# Shaping a minibinder against a SPOR domain

The target is a SPOR domain-containing protein, from a family known for recognizing bacterial peptidoglycan. The site spans several strands, the loops beside them and one side of a helix. The binder is a helical miniprotein of 93 residues.

Target sequence: MPAATKVAAENTKTKPAAKNAKTKLADADEPKSKGKKKKNPKATYAIQVGAFKDKSLASDWVKKMQSRFGEHLTDSTTQIAKNDNGWYRTRFATLTKEQAAAACKSISAKHLDCMVIKPEA

Starting binder: QRRRRAEEEEEERMIEEFRRELQEDPQRFEMFEDYKEQIREAMENDDDEGAEDGLEQFNNFIQRYKGSRNYRVLRRLYNRLRREFERRRRRRQ

Predicted structure:
Amino acid sequence: MPAATKVAAENTKTKPAAKNAKTKLADADEPKSKGKKKKNPKATYAIQVGAFKDKSLASDWVKKMQSRFGEHLTDSTTQIAKNDNGWYRTRFATLTKEQAAAACKSISAKHLDCMVIKPEA
Amino acid sequence: QRRRRAEEEEEERMIEEFRRELQEDPQRFEMFEDYKEQIREAMENDDDEGAEDGLEQFNNFIQRYKGSRNYRVLRRLYNRLRREFERRRRRRQ
Repeated sequence: MPAATKVAAENTKTKPAAKNAKTKLADADEPKSKGKKKKNPKATYAIQVGAFKDKSLASDWVKKMQSRFGEHLTDSTTQIAKNDNGWYRTRFATLTKEQAAAACKSISAKHLDCMVIKPEA
Repeated sequence: QRRRRAEEEEEERMIEEFRRELQEDPQRFEMFEDYKEQIREAMENDDDEGAEDGLEQFNNFIQRYKGSRNYRVLRRLYNRLRREFERRRRRRQ
């Protein structure tokens, strides 16, 4: 790790974030919410699928979970929030109670951690 | 007042025992803390549905430790939380 030259080689252009920046670029100019999904007033639940000390690890986990369990997470809102202990909790919000339970059931069946998060009221 | 502190101290010892038994897997320890906090908040707010749901989730979480020493500690914590929930609910009836 002492070779700072490797870091300079990654001066961003070489790794044109084509891998990870897609998510944030896809949000710019988003008139394409195809069929404005009617806001579901009961979609106040979330699931928590991990906690990481490093924000980039949390972000990578979010992408992996979206890829593997996309059918459960299509309507969800991704949340990565740091708690008072310095951990980044990885959550998918904007789910109904039923959607959250189904997602956690599927995730747990693959031996992964999942916790349904009750709405804040 | 002093009873509350004694119970808090016992709970802290059980959590520390779990942390040692988990072999310092801090990722899973943080998930465990979140389960416990969610259940405790539901009980303090008299949210019986939330407490029951949280206890079921915690029980499912601990099943991943079946067959290990961590399971015994987690099961004792679960039974203690379940008993506390039931005691609080009956007091309100």

At the start, binder helix 2 lies across the strands, reaching target W87, Q48, R89 and M115, while helix 3 meets target K97, V116 and the loop around D113.

All structures and shifts in binding here come from computation, with nothing measured. Each candidate is built on and compared with the reference, the best design so far, and its changes are kept only if it ranks higher. Changes always refer to the binder.

## Helix 2 and the target's strands

What does R28S+E30R+D34P+D53E do to the starting design? The predicted effect is negative. No reliable complex emerges, so only the old contacts offer clues. Binder R28, D34 and D53 form salt bridges with target D113, R89 and K97, and E30 hydrogen-bonds to target W87. Proline removes a charge and tends to disrupt a helix, making it one suspect among several.

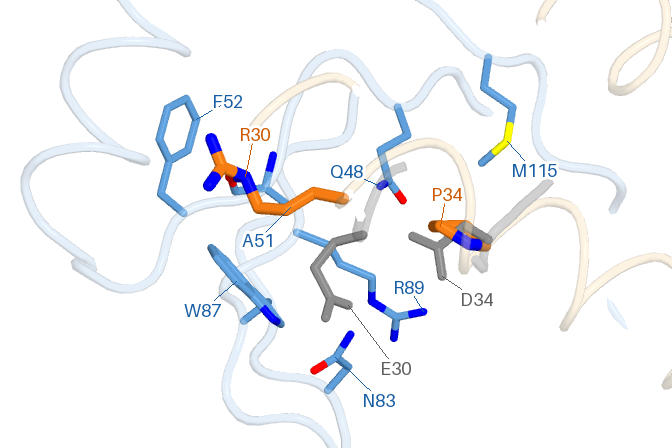
E30R and D34P near target Q48, W87 and R89, with old side chains gray, new ones orange and target residues blue. Dashes in these pictures mark polar contacts in a single prediction; the description keeps to bonds found in a majority of the models.

How does M31W+N45D+G50A fare? It ranks far higher and becomes the reference. In helix 2, methionine touches only target Q48 and G50, whereas tryptophan also covers V49, D113, C114 and M115. The target's glycine has no side chain, which plausibly leaves room for a broad ring. The binder's new A50, in helix 3, rests against target K118, while D45 has no stable partner here. Tryptophan is the likeliest contributor, though it is not tested alone.

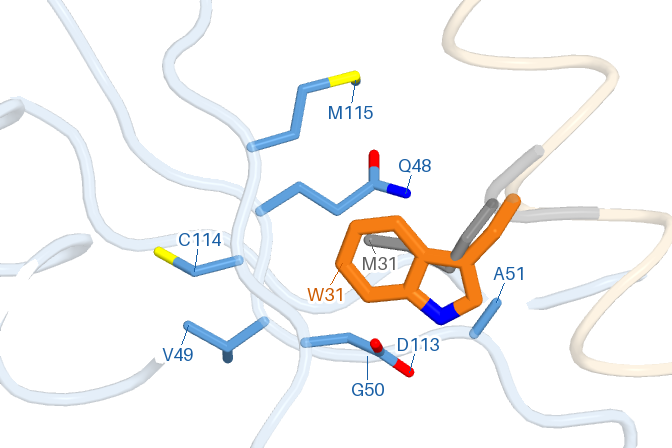
M31W beside target Q48, V49, G50 and D113 to M115.

What about Q27L+E30D+E37D+Q57Y? Predicted binding is sharply reduced, and the binder cannot be placed with confidence. In the reference, binder Q27 and Q57 hydrogen-bond to the backbone of target A51 and V116, and E30 bonds to target N83 and W87. Leucine cannot make such a side-chain bond, aspartate has less reach, and tyrosine needs more room. Binder E37 has no regular contact to lose.

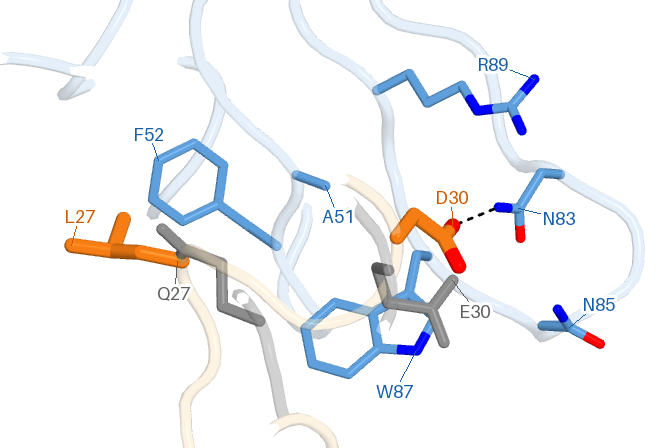
E30D and Q27L near target A51, N83 and W87.

Does D34Q+E37W, both in helix 2, move the ranking? It underperforms in silico. Binder D34 hydrogen-bonds to target Q48 and pairs with R89. Glutamine instead bonds to target R89 and R91 and leans on M115, while W37 finds no lasting partner. Although binder Q38 gains contacts, E30 loses its bond to target W87. Neutral hydrogen bonds may be a poor substitute for the salt bridge.

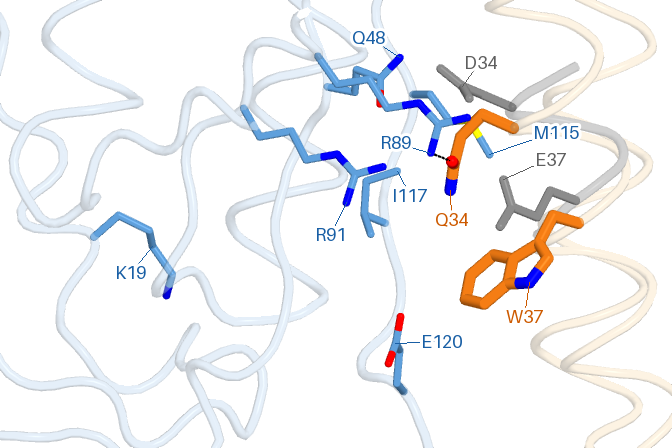
D34Q and E37W with target Q48, R89, R91 and M115.

## Polar contacts on helices 2 and 3

Where does E41P+Q57E land? It ranks far lower, with no trustworthy binding geometry. Binder E41 has no consistent target contact, but proline could distort helix 2. Glutamate at 57 keeps glutamine's shape while losing its hydrogen-bond donor, which may matter against the backbone of target V116.

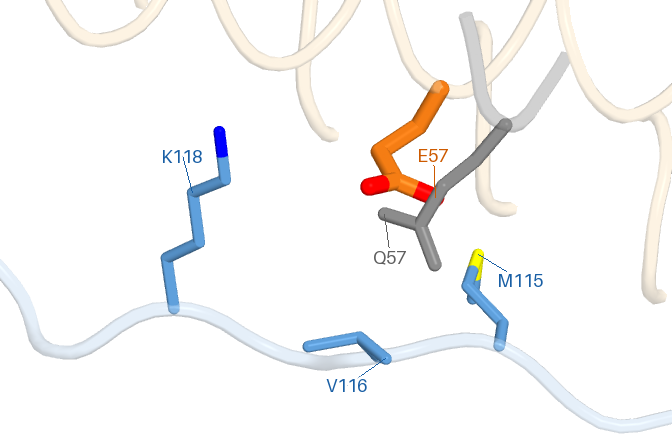
Q57E near target M115, V116 and K118.

What follows from Q27L+E30L+D34K+R64S? The predicted effect is strongly negative, and the placement is uncertain. The leucines remove polar groups facing target A51, N83 and W87. Lysine would bring a positive charge toward target R89, and serine cannot replace the salt bridge from binder R64, in helix 3, to target D113. Any of these could contribute.

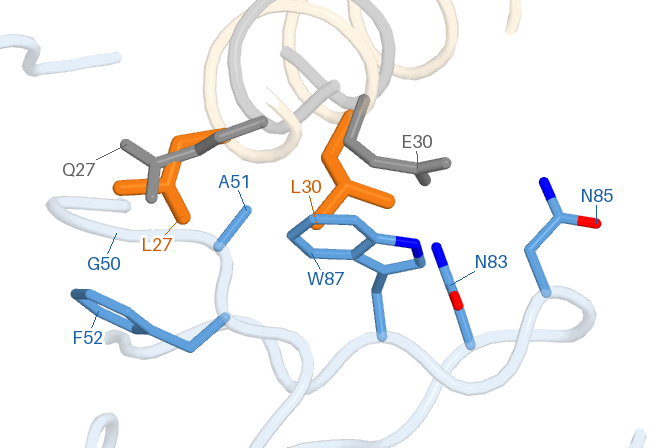
Q27L and E30L near target A51, N83 and W87, overlaid on the reference pose.

How does P26K+E30G compare? It is far inferior by the score and yields no dependable complex. Both original helix 2 residues lie against target W87. Lysine swaps a compact ring for a flexible charged chain, while glycine removes E30's hydrogen bonds and favors helices poorly. Together they probably weaken this end of the interface.

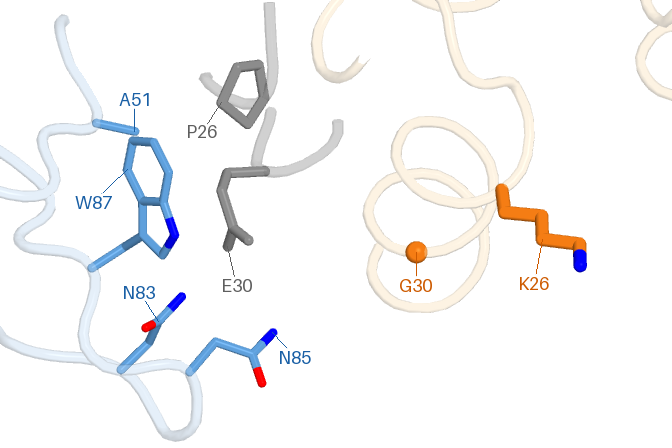
E30G and P26K near target N83, N85 and W87, overlaid on the reference pose.

And D34S+A50G+Q57I+R64Q? This candidate underperforms badly in silico, without a credible bound arrangement. It removes the charges that pair with target R89 and D113, the methyl group touching target K118, and the amide that bonds to the backbone of target V116. The losses are too widespread to blame on one change.

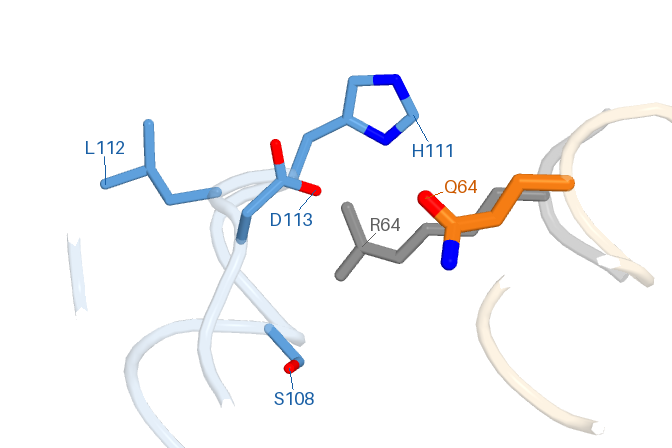
R64Q near target H111, L112 and D113, overlaid on the reference pose.

## Helix 3 and the target's helix

What happens with E49W+N79R? Predicted binding is greatly improved, and both changes enter the reference. Binder E49, in helix 3, forms a salt bridge with target K97. Tryptophan instead lies against K97, A101 and V116. Lysine's long hydrocarbon stem can combine with alanine and valine into a greasy patch, which probably suits the ring. Binder Q38 also shifts onto target M115 and I117. R79, in helix 4, makes no persistent target contact, though an indirect role remains possible.

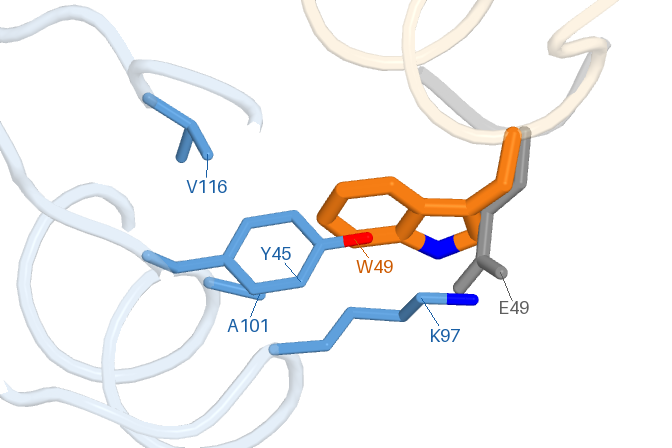
E49W with target K97, A101 and V116, the old binder overlaid on the new pose.

How is P26R+Q57F scored? It ranks much lower, and no convincing complex forms in the model. In this reference, binder Q57 hydrogen-bonds to target S108, which phenylalanine cannot do. Arginine meanwhile replaces the proline resting on target W87. Either loss could be responsible.

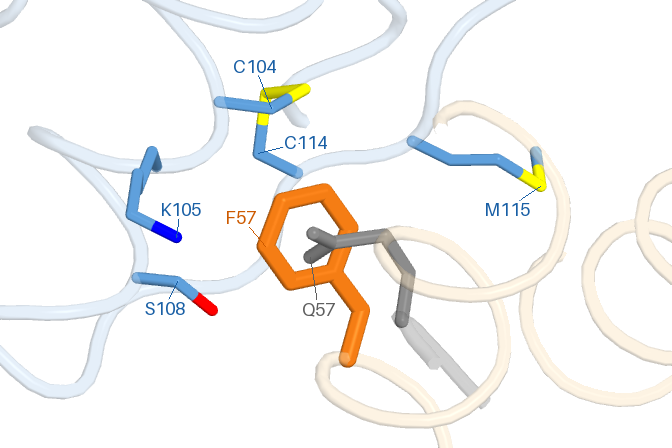
Q57F near target C104, K105 and S108.

## The middle of helix 2

What comes of D34S+Q38L? Predicted binding is greatly reduced. Serine still hydrogen-bonds to target Q48 and reaches R89, but without a charge, and binder E37 takes over the salt bridge. Leucine keeps Q38's contact with target M115 but loses I117. Farther away, binder W49 slips off target A101 and V116, suggesting that the cost spreads beyond the changed positions.

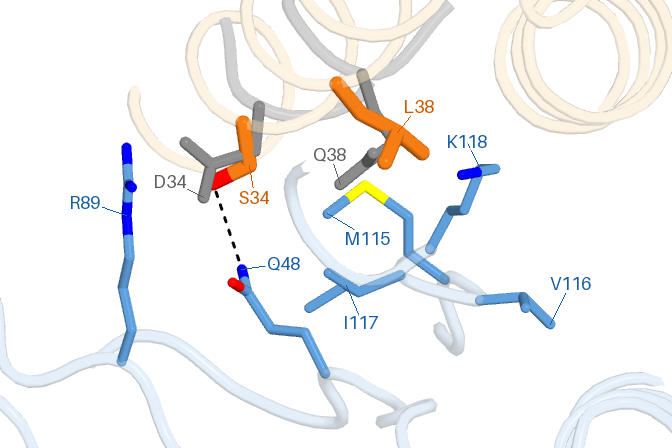
D34S and Q38L with target Q48, R89, M115 and I117.

What is the effect of W31L+D34W+N60Q? It is strongly negative in the prediction, which leaves the binder's position unresolved. Leucine probably cannot cover W31's broad patch around target G50, and tryptophan at 34 replaces the acid facing target R89 with a bulky neutral ring. Binder N60, in helix 3, only grazes target S108.

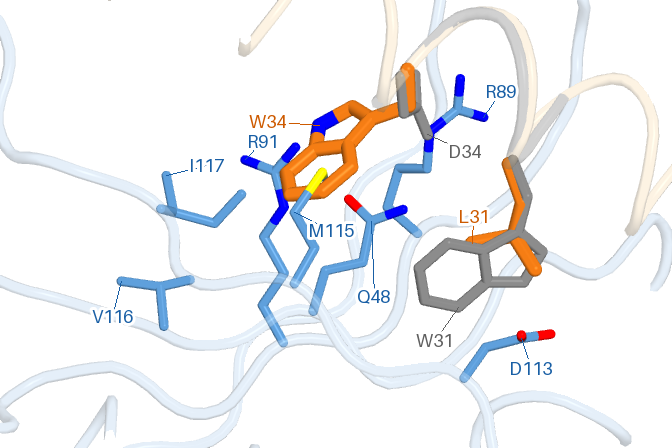
W31L and D34W near target Q48, R89 and D113, overlaid on the reference pose.

## Around target D113 and M115

Where does L22R+E33L+Y65R+K66R rank? It outperforms the reference in silico, so all four changes carry forward. In the loop after helix 3, Y65 has no steady partner, but arginine forms a salt bridge with target D113, joining binder R64. That added charge pairing is a plausible cause, though not an isolated one. Binder L33 just brushes target N85, and R22 and R66 make no sustained contact. Binder E30 gains contact with target N85 while losing its hydrogen bond to W87.

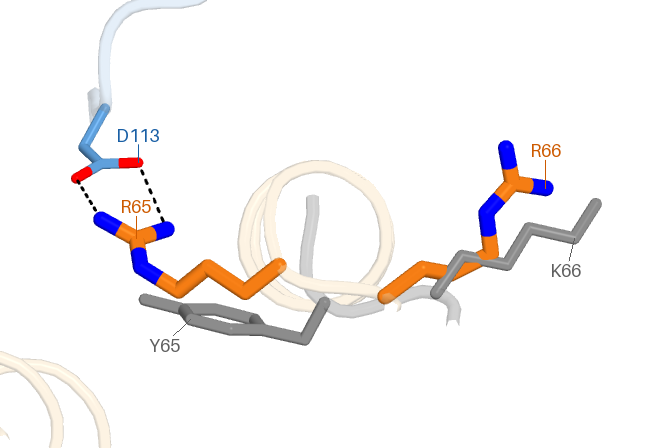
Y65R and K66R near target D113.

What does Y35F+Q38V+D53V bring? Predicted binding is essentially unchanged, and the reference stays. Phenylalanine still rests on target M115 but lacks tyrosine's bond to the C114 backbone. V38 keeps M115 while giving up target I117 and K118, and V53 settles against target V116, which aspartate hardly reaches. Gains and losses may cancel.

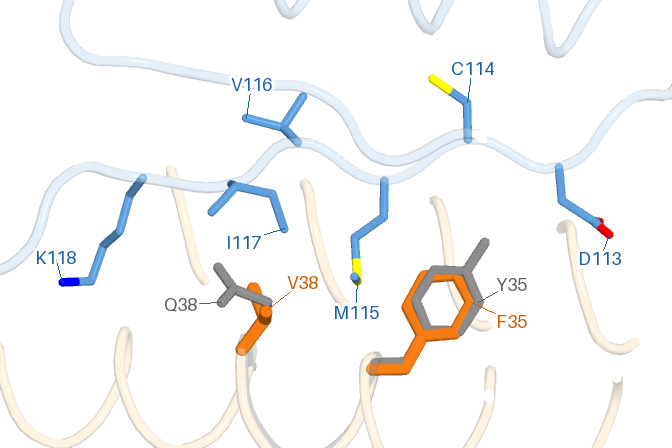
Q38V and Y35F along target D113 to K118.

How about Q38W+W49E+D53M+R64V? It is far inferior by the score, with no secure placement on the target. Glutamate removes the ring covering target K97, A101 and V116. Valine cannot reproduce binder R64's salt bridge to target D113 or its hydrogen bonds to S108, H111 and L112. The larger side chains at 38 and 53 may also crowd the target's strand.

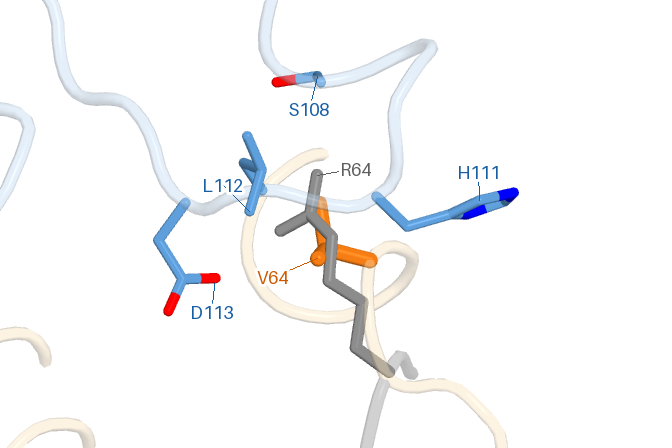
R64V near target S108, H111, L112 and D113.

## Ring side chains on helices 2 and 3

Does Y35F+Y78R make a difference? The predicted effect is about neutral, so neither change is kept. Position 78, in helix 4, has no stable target contact with either residue. F35 again holds target M115 without bonding to C114, suggesting that tyrosine's hydroxyl contributes little.

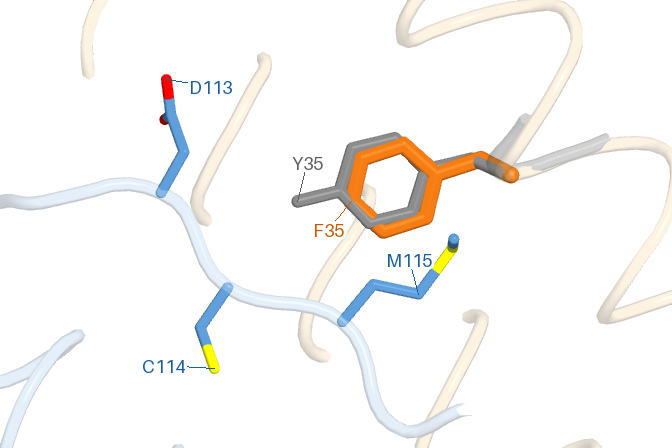
Y35F beside target D113, C114 and M115.

What results from Q38K+W49F+A50M+Q57N? It ranks lower. Binder K38 keeps touching target M115 and I117 but brings a positive charge near R91. The smaller F49 ring reaches target K97 alone. Binder M50 spreads from target K118 onto Y45 and V116, and N57 preserves the bond to target S108. Charge repulsion and lost coverage at 49 may outweigh methionine's extra contacts.

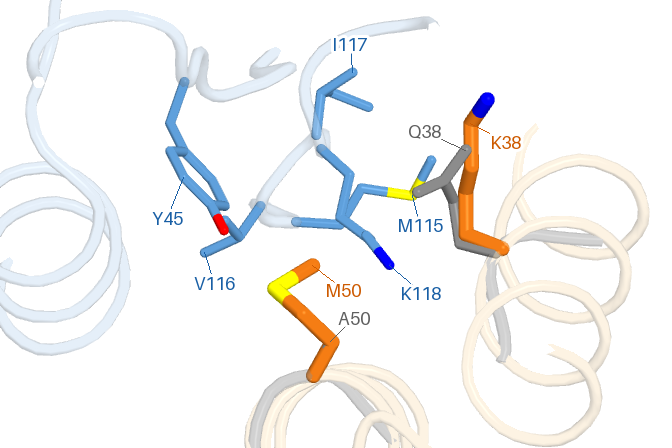
Q38K and A50M with target Y45, M115, I117 and K118, the old binder overlaid on the new pose.

How does P26F+E30M+W49V perform? Predicted binding is much reduced, and the binder shifts on the target. F26 and M30 still touch target W87, but methionine drops E30's hydrogen bonds to target N83 and N85. Valine at 49 holds none of tryptophan's contacts. Losing grip at both ends could explain the movement.

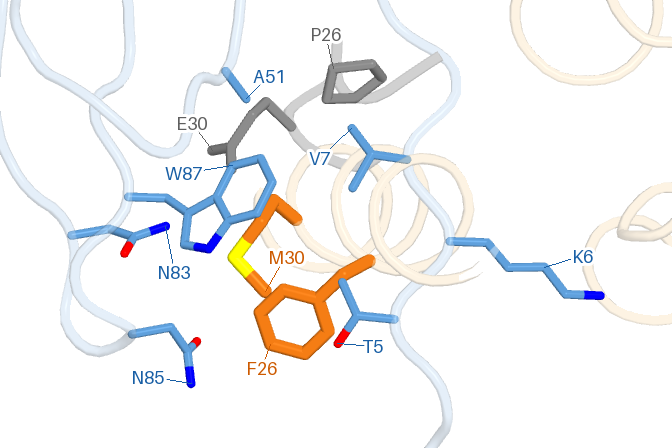
E30M and P26F near target N83, N85 and W87, the old binder overlaid on the new pose.

What does Y35F+N60D do? It ranks about level, leaving the reference in place. Binder position 60 only skims target S108 as either asparagine or aspartate. F35 once more keeps its contact with target M115, consistent with the ring mattering more than the hydroxyl.

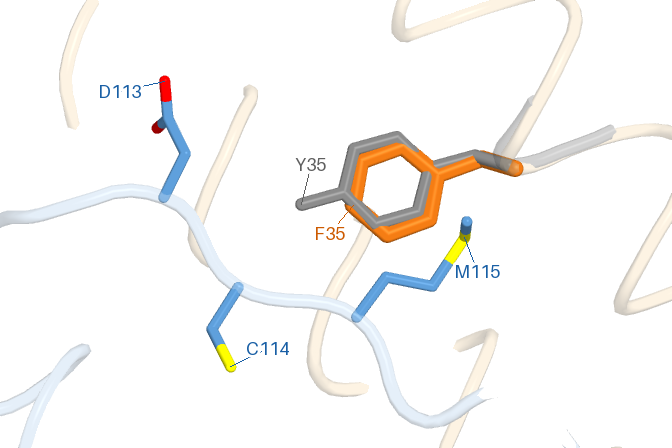
Y35F next to target C114 and M115.

## The whole interface

The best design combines M31W+N45D+G50A, E49W+N79R and L22R+E33L+Y65R+K66R. It ranks far higher than the start, and its predicted interface is confident. In this model, binder D45 also forms a salt bridge with target K118.

Final binder: QRRRRAEEEEEERMIEEFRRERQEDPQRFEWFLDYKEQIREAMEDDDDWAAEDGLEQFNNFIQRRRGSRNYRVLRRLYRRLRREFERRRRRRQ

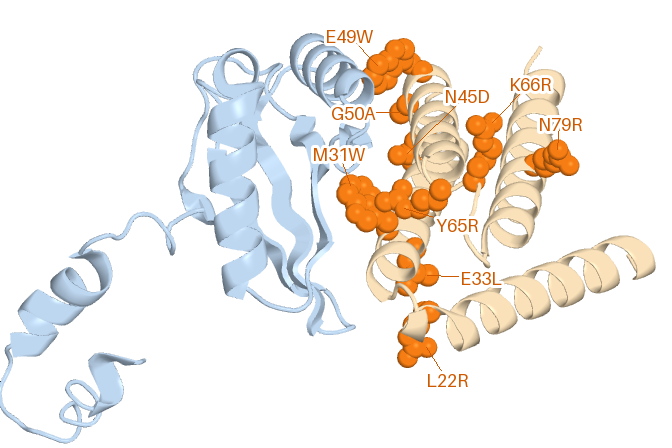
The final complex, with the target pale blue, the binder pale orange and side chains that differ from the start as orange spheres.

The predictions favor two broad aromatic anchors: binder W31 over target Q48 to G50, D113 and C114, and binder W49 against target K97, A101 and V116. Around them they favor complementary charges, with an acid at binder 34 for target R89 and arginines at 64 and 65 for target D113.

They also favor keeping binder P26, Q27 and E30 around target W87, and glutamine at 57 facing target S108. At binder 35, either tyrosine or phenylalanine serves against target M115, which Q38 also covers, while alanine at 50 fits against target K118.

Since changes come in groups, these preferences are inferences. The pattern argues against shrinking either tryptophan, removing the charge at 34 or 64, placing a positive charge at 38 near target R91, putting proline in the middle of helix 2, or trading the polar groups at 27, 30 and 57 for greasy ones.